# Nanobody side chains at the surface of a PqqD family protein

The target was a PqqD family protein from Actinomycetes, possibly a single domain of it: MNIADETYIRALNLTVRRGEDGGLLLETYFGRYTLNRDARQVWQFIDGHRPVHVVAELVAEARGEDHDAVHGPVEELCERLAELGLLERA

The starting binder was a 125-residue nanobody: QVQLVESGGGSVQAGGSLRLSCAASGQLSSRDTLGWFRQAPGKEREGVAALRISVGISYYADSVKGRFTVSLDNAKNTVYLQMNSLKPEDTALYYCAAVERPNPEIFSPSEYAYWGQGTQVTVSA

Co-folded model of the target and the binder:
Amino acid sequence: MNIADETYIRALNLTVRRGEDGGLLLETYFGRYTLNRDARQVWQFIDGHRPVHVVAELVAEARGEDHDAVHGPVEELCERLAELGLLERA
Amino acid sequence: QVQLVESGGGSVQAGGSLRLSCAASGQLSSRDTLGWFRQAPGKEREGVAALRISVGISYYADSVKGRFTVSLDNAKNTVYLQMNSLKPEDTALYYCAAVERPNPEIFSPSEYAYWGQGTQVTVSA
């Protein structure tokens, strides 16, 4: 399955708060999770309208990093968040 | 190869805090998963918190309900477990564990390859 073409939206029943190290604290009915600073940055670009490859491009631009180095990690993060029910397909 | 050494255990009263450290002697890779486990006398070892380095997601057992926070200091090659609002039920030997796989069963002890010797946490009423 090609995650790069998926468009995700943040889950509806999700409590989001700031974490201690510049990350996020996410709570659902099923669990409690934290995202570190880098994962929070990816999370912030997910708006329900951008496919994952666009999110990755925005992240790479924001970090000043090689676009090819960012796509894999961003895709993996989105896949994990979707498996946890923190992201849903738009 | 990774060697893990826990420290920071001790005795506290209920409601207190402790910060456990797990120093890794070896390079942690982005493919590593790090976990904190605990074992009370007569009980099975259970997962408490874990961190998947590659994606920067931390996981917590229901039993610690936002009282515990796991973090990694890459510069010091050290994983921390901040334990707040401690309860007598948290009394246990706490272990740090690691495995070089991005997706283990996160709270299954059999999935982890490297283990520390443990540090005792005792919480009195």

The site comprised a helical face of the target, including Glu76, Leu77, Arg80, Leu81 and Leu84, and a strand running from Arg32 to Leu35, followed by Asn36 in a loop. The binder's CDR2 lay across both, and its CDR3 reached the target's Arg80. Residues are numbered sequentially along each chain, not by an antibody scheme.

All structures and binding outcomes described here were computed, and none was measured. Each step applied one or more swaps to the running best and was compared with it.

## CDR3 and the strand edge

In the p.Asn103Pro variant, the binder's predicted hold on the target was far weaker. The binder's Asn103 had rested against the target's Arg80, whereas the variant had no reliable bound structure. The swap placed three prolines in a row, which may have restricted the shapes open to CDR3.

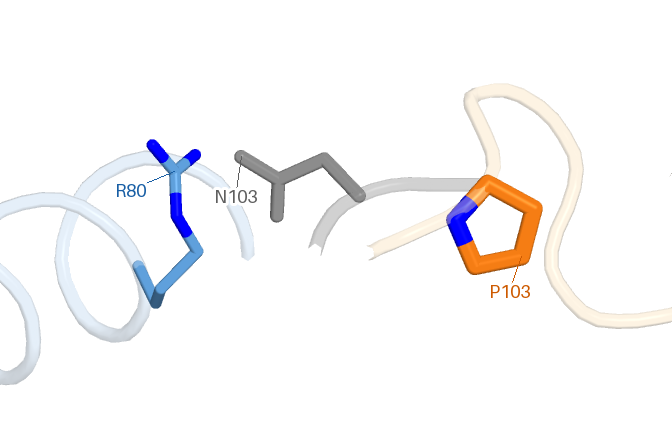
Close-up of p.Asn103Pro near the target's Arg80, with the variant laid onto the earlier pose, the old side chain gray, the new one orange and target residues blue. Only one of the repeated predictions is pictured each time, with dashes for its possible hydrogen bonds; the text counts only contacts that most of the models share.

Applied to the starting binder, p.Ser58His was predicted to be strongly detrimental. The binder's Ser58 had paired backbone to backbone with the target's Thr34 and made a further hydrogen bond to it. With histidine, the complex could not be modelled with confidence, suggesting that a ring was too bulky where the two backbones met.

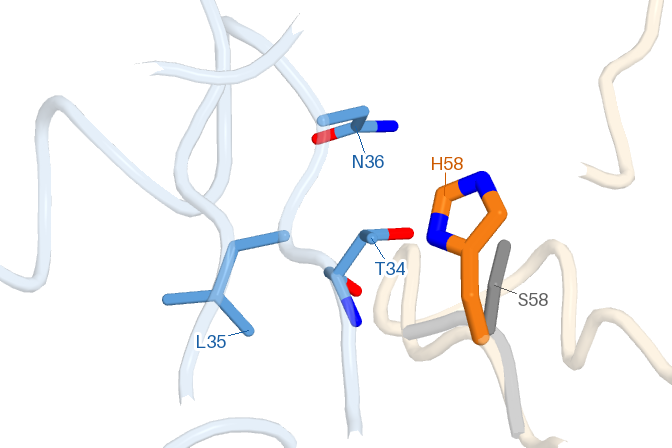
Close-up of p.Ser58His, laid onto the earlier pose, with the target's Thr34, Leu35 and Asn36.

The p.Pro104Ala swap was evaluated next, and the computed call was favorable. Neither proline nor alanine at binder position 104 touched the target consistently, so direct contacts did not explain the gain. Removing a proline may have let CDR3 settle differently. This variant became the running best, and its Asn103 no longer held a steady target contact.

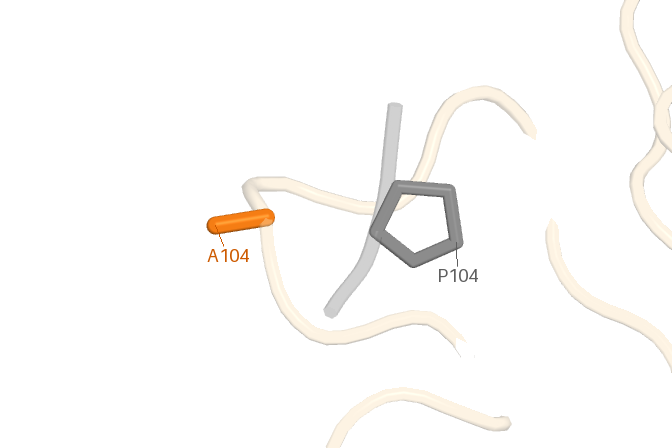
Close-up of p.Pro104Ala, with the old binder laid onto the new pose and no target residue near enough to draw.

With p.Pro102Lys+p.Asn103Val, the modelled hold was much weaker. Neither original binder residue had been in regular contact with the target, yet the variant lacked a dependable pose. A change in loop shape or charge was a possible cause, but the two swaps could not be separated.

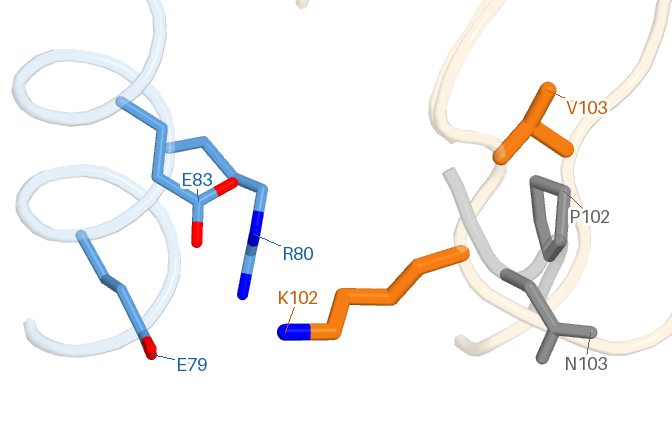
Close-up of p.Pro102Lys+p.Asn103Val with the target's Glu79, Arg80 and Glu83.

## The neighborhood of the target's Arg80 and Tyr33

The pair p.Arg52Glu+p.Tyr59Gln was predicted to benefit binding. The binder's Arg52 had lain against the target's Arg80, bringing positive charges together. Glu52 kept the packing and formed a salt bridge, plausibly turning repulsion into attraction. At binder position 59, tyrosine had touched the target's Tyr33 and Leu84, while the slimmer glutamine touched only Tyr33. Neither swap was tested alone, and both were carried forward in the new running best.

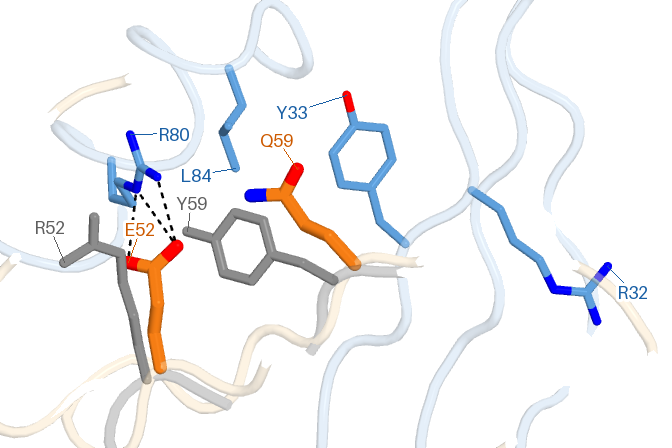
Close-up of p.Arg52Glu+p.Tyr59Gln with the target's Arg32, Tyr33, Arg80 and Leu84.

For p.Gln59Tyr+p.Asn103Val, the computed call was unfavorable. The restored tyrosine kept the contact with the target's Tyr33, regained Leu84 and hydrogen-bonded to Arg80, which the binder's Val103 only grazed. The binder's Arg31 also gained a salt bridge to the target's Glu76. However, the binder's Glu52 stopped packing against Arg80, and its Ile57 exchanged the target's Leu35 for Tyr33. The added contacts may have come at the cost of a well-seated CDR2.

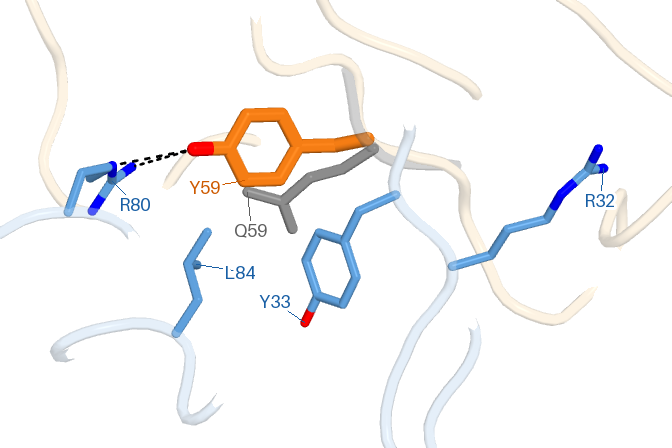
Close-up of p.Gln59Tyr from the variant with p.Asn103Val, showing the target's Arg32, Tyr33, Arg80 and Leu84.

In the p.Gln59Tyr+p.Glu105Pro variant, the predicted hold was weaker. The binder's Tyr59 again added contacts with the target's Leu84 and Arg80, and its Ile57 again lost the target's Leu35. Binder position 105 made no lasting contact as either glutamate or proline, so any effect there was probably indirect.

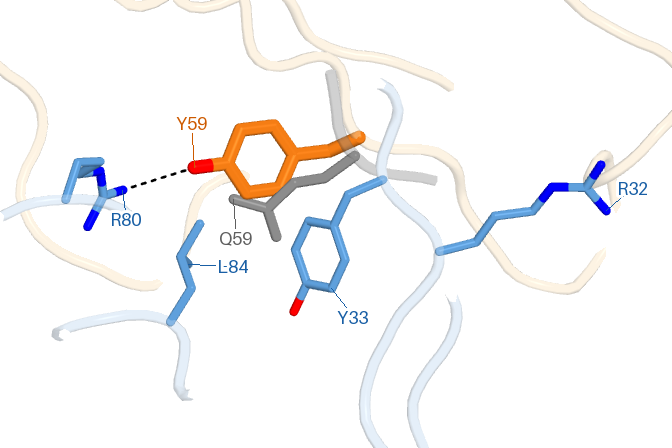
Close-up of p.Gln59Tyr from the variant with p.Glu105Pro, showing the target's Arg32, Tyr33, Arg80 and Leu84.

Applied to the running best, p.Gln59Tyr+p.Asn103Pro was expected to be detrimental. The binder's Tyr59 made the same contacts, its Glu52 lost packing against the target's Arg80, and its Ile57 moved from the target's Leu35 to Tyr33. Pro103 stayed clear of the target and, in this background, still allowed a bound pose. Tyrosine at 59 had now accompanied a decline with three different partner swaps, which suggested, without proving, that glutamine suited this binder better.

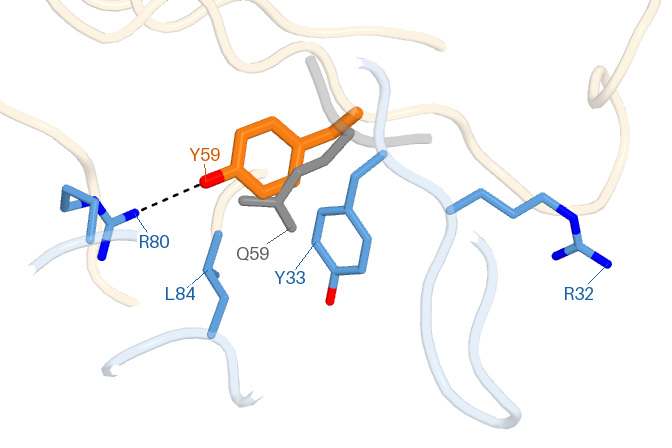
Close-up of p.Gln59Tyr from the variant with p.Asn103Pro, showing the target's Arg32, Tyr33, Arg80 and Leu84.

## CDR2 against the helix

The computed call on p.Val55Gly was strongly unfavorable. The binder's Val55 had packed against the target's Glu76, Leu77 and Arg80, and with glycine no trustworthy complex emerged. Removing the branched side chain probably left this patch of helix uncovered and made the loop more flexible.

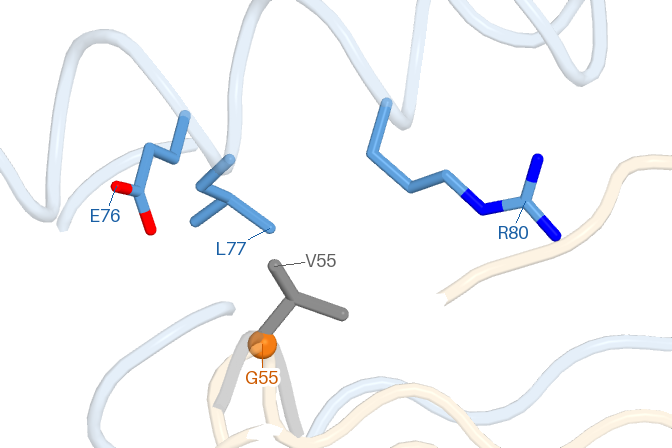
Close-up of p.Val55Gly with the target's Glu76, Leu77 and Arg80.

In the p.Gly56Leu+p.Ile57Glu variant, the modelled hold was far weaker, and the binder could not be placed reliably. Its Gly56 had made a backbone hydrogen bond with the target's Asn36, and its Ile57 had nestled among the target's Leu35, Leu77, Arg80, Leu81 and Leu84. Leucine may have crowded the backbone pairing, while glutamate would have brought a charge into a largely nonpolar pocket. Either could have accounted for the loss.

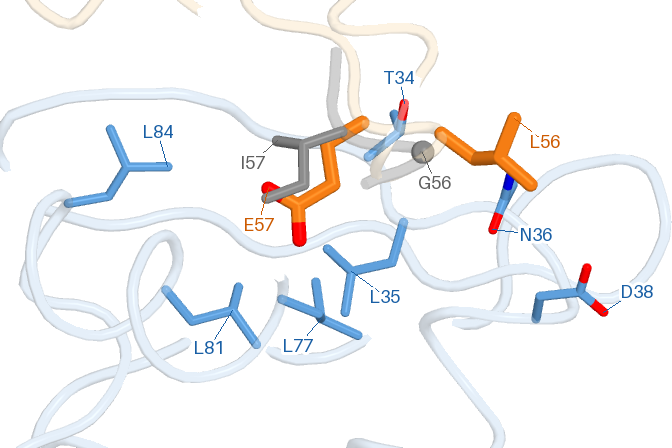
Close-up of p.Gly56Leu+p.Ile57Glu, laid onto the earlier pose, with target residues including Leu35, Asn36, Leu77, Leu81 and Leu84.

The combination p.Glu52Leu+p.Gln59Tyr was predicted to be highly detrimental. The binder's Leu52 still lay against the target's Arg80 but could not form the salt bridge. Tyr59 sat differently this time, touching the target's Gly31 and Tyr33 and hydrogen-bonding to the backbone of Phe30. The binder's Arg101 gained salt bridges to the target's Glu79 and Glu83 but also approached the like-charged Arg80. The drop exceeded those of the earlier Tyr59 variants, consistent with a role for the negative charge at 52.

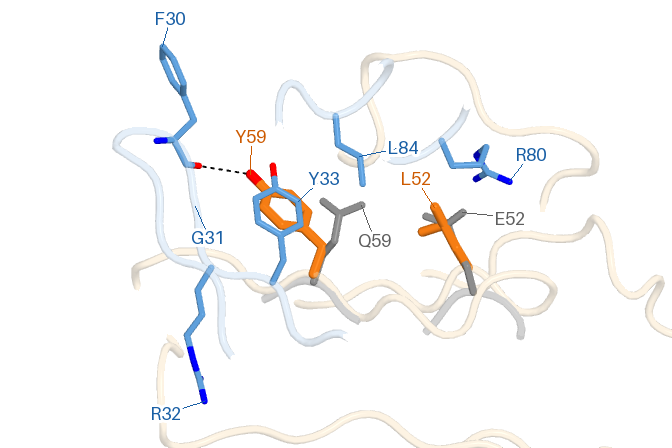
Close-up of p.Glu52Leu+p.Gln59Tyr with target residues including Phe30, Gly31, Tyr33 and Arg80.

For p.Glu52Leu+p.Val55Thr, the computed call was strongly unfavorable. The binder's Thr55, similar to valine in shape but more polar, retained the contacts with the target's Glu76, Leu77 and Arg80. Leu52 again packed against Arg80 without a salt bridge, and a new one between the binder's Arg101 and the target's Glu79 did not make up the difference. The missing charge at 52 was the likely common cause in both Leu52 variants, although threonine may have contributed here.

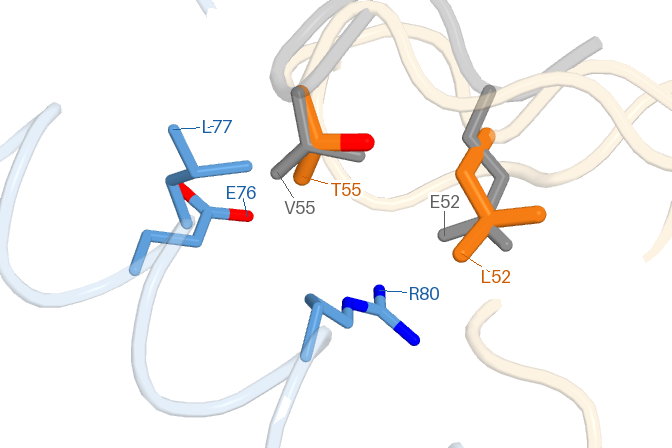
Close-up of p.Glu52Leu+p.Val55Thr with the target's Glu76, Leu77 and Arg80.

With p.Ile57Leu+p.Ala104Val, the predicted hold was much weaker. The binder's Leu57 touched only the target's Tyr33, having lost the whole pocket that isoleucine had occupied, and its Val104 just brushed the target's Arg80. Leucine and isoleucine are equal in size but branch at different carbons, so the pocket may have selected for shape as well as nonpolar character. An effect of Val104 could not be excluded.

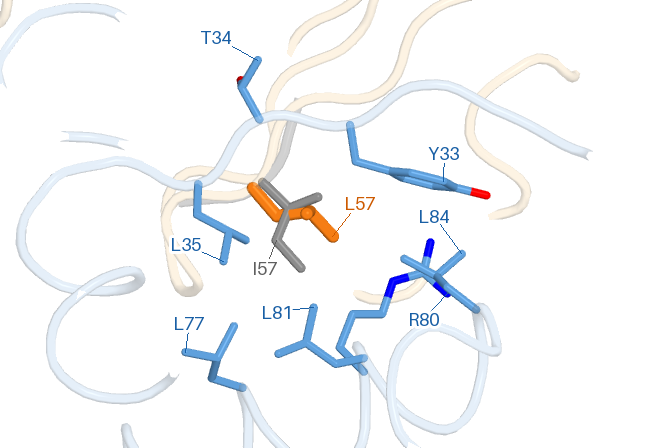
Close-up of p.Ile57Leu with target residues including Tyr33, Leu35, Leu77, Arg80, Leu81 and Leu84.

## Backbone pairing along the target's strand

Applied to the running best, p.Gly56Ala+p.Arg101Pro was predicted to be severely detrimental. The binder's Gly56 had bonded to the backbone of the target's Asn36, and its Arg101 had formed a salt bridge with the target's Glu76. The variant yielded no convincing pose. Position 56 may have needed a backbone conformation that favors glycine, but proline at 101 also removed a charge and constrained CDR3, leaving the cause unresolved.

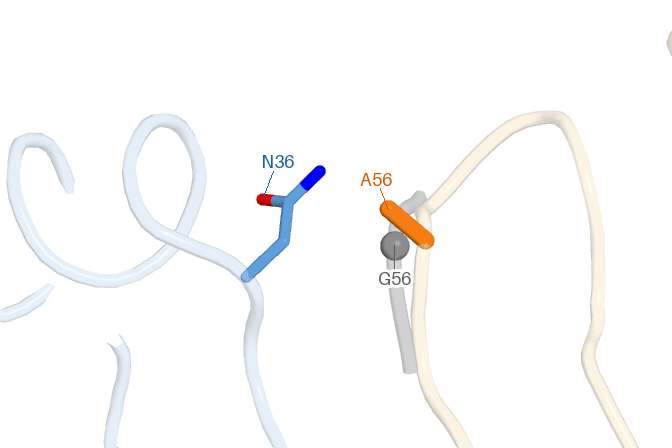
Close-up of p.Gly56Ala with the target's Asn36.

The computed call on p.Ser58Gly+p.Glu105Asn was favorable. In the running best, the binder's Ser58 had held the target's Thr34 only through the backbone, and glycine preserved that bond. The binder's Tyr60 gained packing and a hydrogen bond with Thr34 while losing its backbone bond to the target's Arg32, and the binder's Ile57 lost the target's Leu35. Removing the serine side chain may have made room for Tyr60. Position 105 had no steady contact before or after, although removing its charge could also have mattered. Both swaps entered the running best.

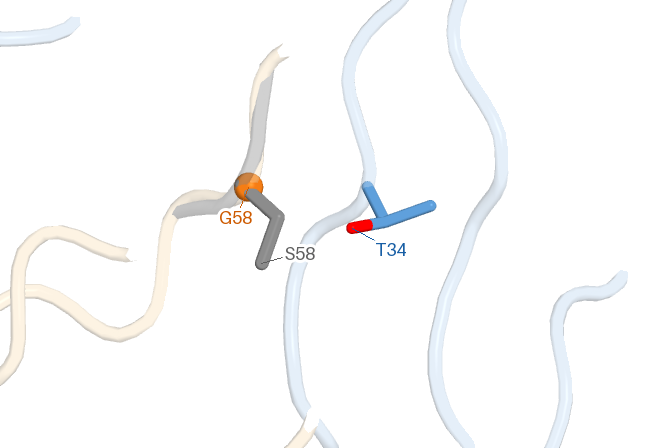
Close-up of p.Ser58Gly with the target's Thr34.

In the p.Ile57Ala+p.Gly58Lys variant, the modelled hold was far weaker, with no well-defined complex. The binder's Ile57 had packed against the target's Leu77, Arg80, Leu81 and Leu84, and its Gly58 had paired with the target's Thr34. Alanine was probably too small to fill the pocket, and lysine may have been too large for the strand edge.

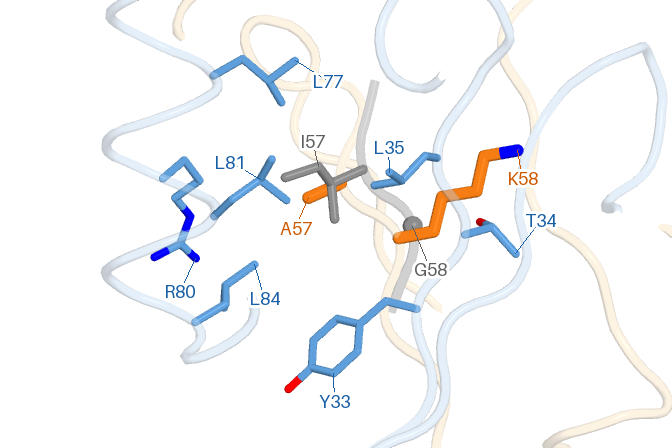
Close-up of p.Ile57Ala+p.Gly58Lys, laid onto the earlier pose, with target residues including Thr34, Leu77, Arg80, Leu81 and Leu84.

The pair p.Gly58His+p.Gln59Glu was predicted to be highly detrimental. The binder's Gly58 and Gln59 had engaged the target's Thr34 and Tyr33, respectively, but the variant's placement was too uncertain to assign contacts. Histidine at 58 had already done this on its own, so crowding was a sufficient explanation, and the effect of glutamate at 59 remained unknown.

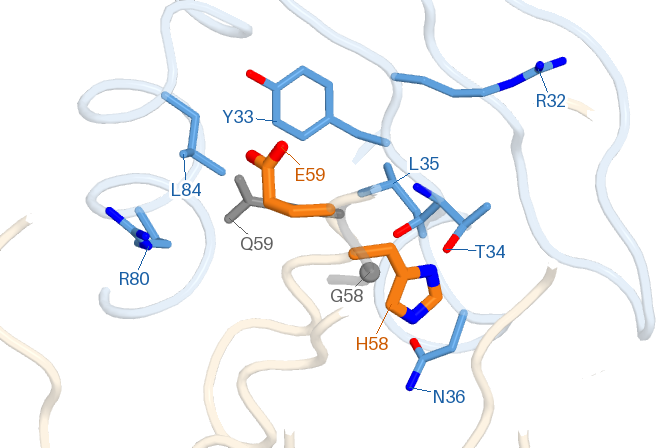
Close-up of p.Gly58His+p.Gln59Glu, laid onto the earlier pose, with target residues including Tyr33, Thr34, Arg80 and Leu84.

## The resulting complex

The best design overall carried p.Arg52Glu+p.Ser58Gly+p.Tyr59Gln+p.Pro104Ala+p.Glu105Asn: QVQLVESGGGSVQAGGSLRLSCAASGQLSSRDTLGWFRQAPGKEREGVAALEISVGIGQYADSVKGRFTVSLDNAKNTVYLQMNSLKPEDTALYYCAAVERPNANIFSPSEYAYWGQGTQVTVSA

It was predicted to bind far better than the starting nanobody, and its interface was modelled with confidence. CDR2 supplied most of the contacts, supported by the binder's framework residues Tyr60 and Lys65, both of which lay against the target's Arg32.

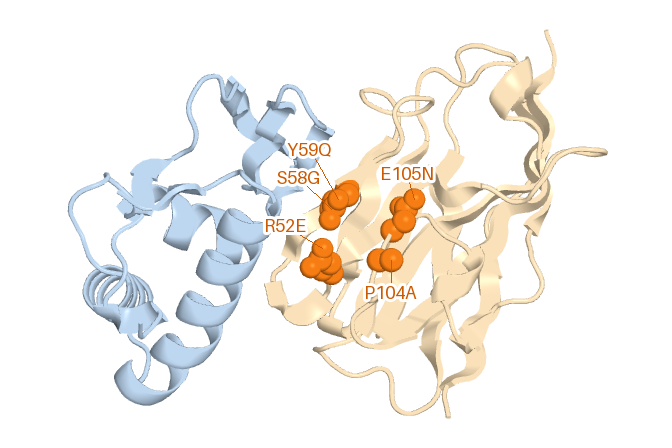
The whole final complex, with the target pale blue, the binder pale orange and side chains that differ from the start shown as orange spheres.

## What the predictions favor

Against the target's helix, the predictions favor a negative charge at binder position 52 to pair with Arg80, valine at 55 to cover Glu76, Leu77 and Arg80, and isoleucine at 57 to fill the leucine-lined pocket. The binder's Ser54 adds a hydrogen bond to the target's Glu76, though it was never varied. Along the strand, they favor glycine at binder position 56 and a very small residue at 58, allowing backbone pairing with the target's Asn36 and Thr34. The preferred designs also place the binder's Gln59 against the target's Tyr33 and its Tyr60 beside Arg32 and Thr34.

The predictions argue against bulk at binder position 58 and glycine at 55. With less certainty, because these swaps came in pairs, they also discourage leucine or arginine at 52, any side chain at 56, replacements for isoleucine at 57 and tyrosine at 59. CDR3 calls for care even where it does not touch the target: alanine was preferred to proline at 104, and every variant that introduced a proline into this loop fared worse.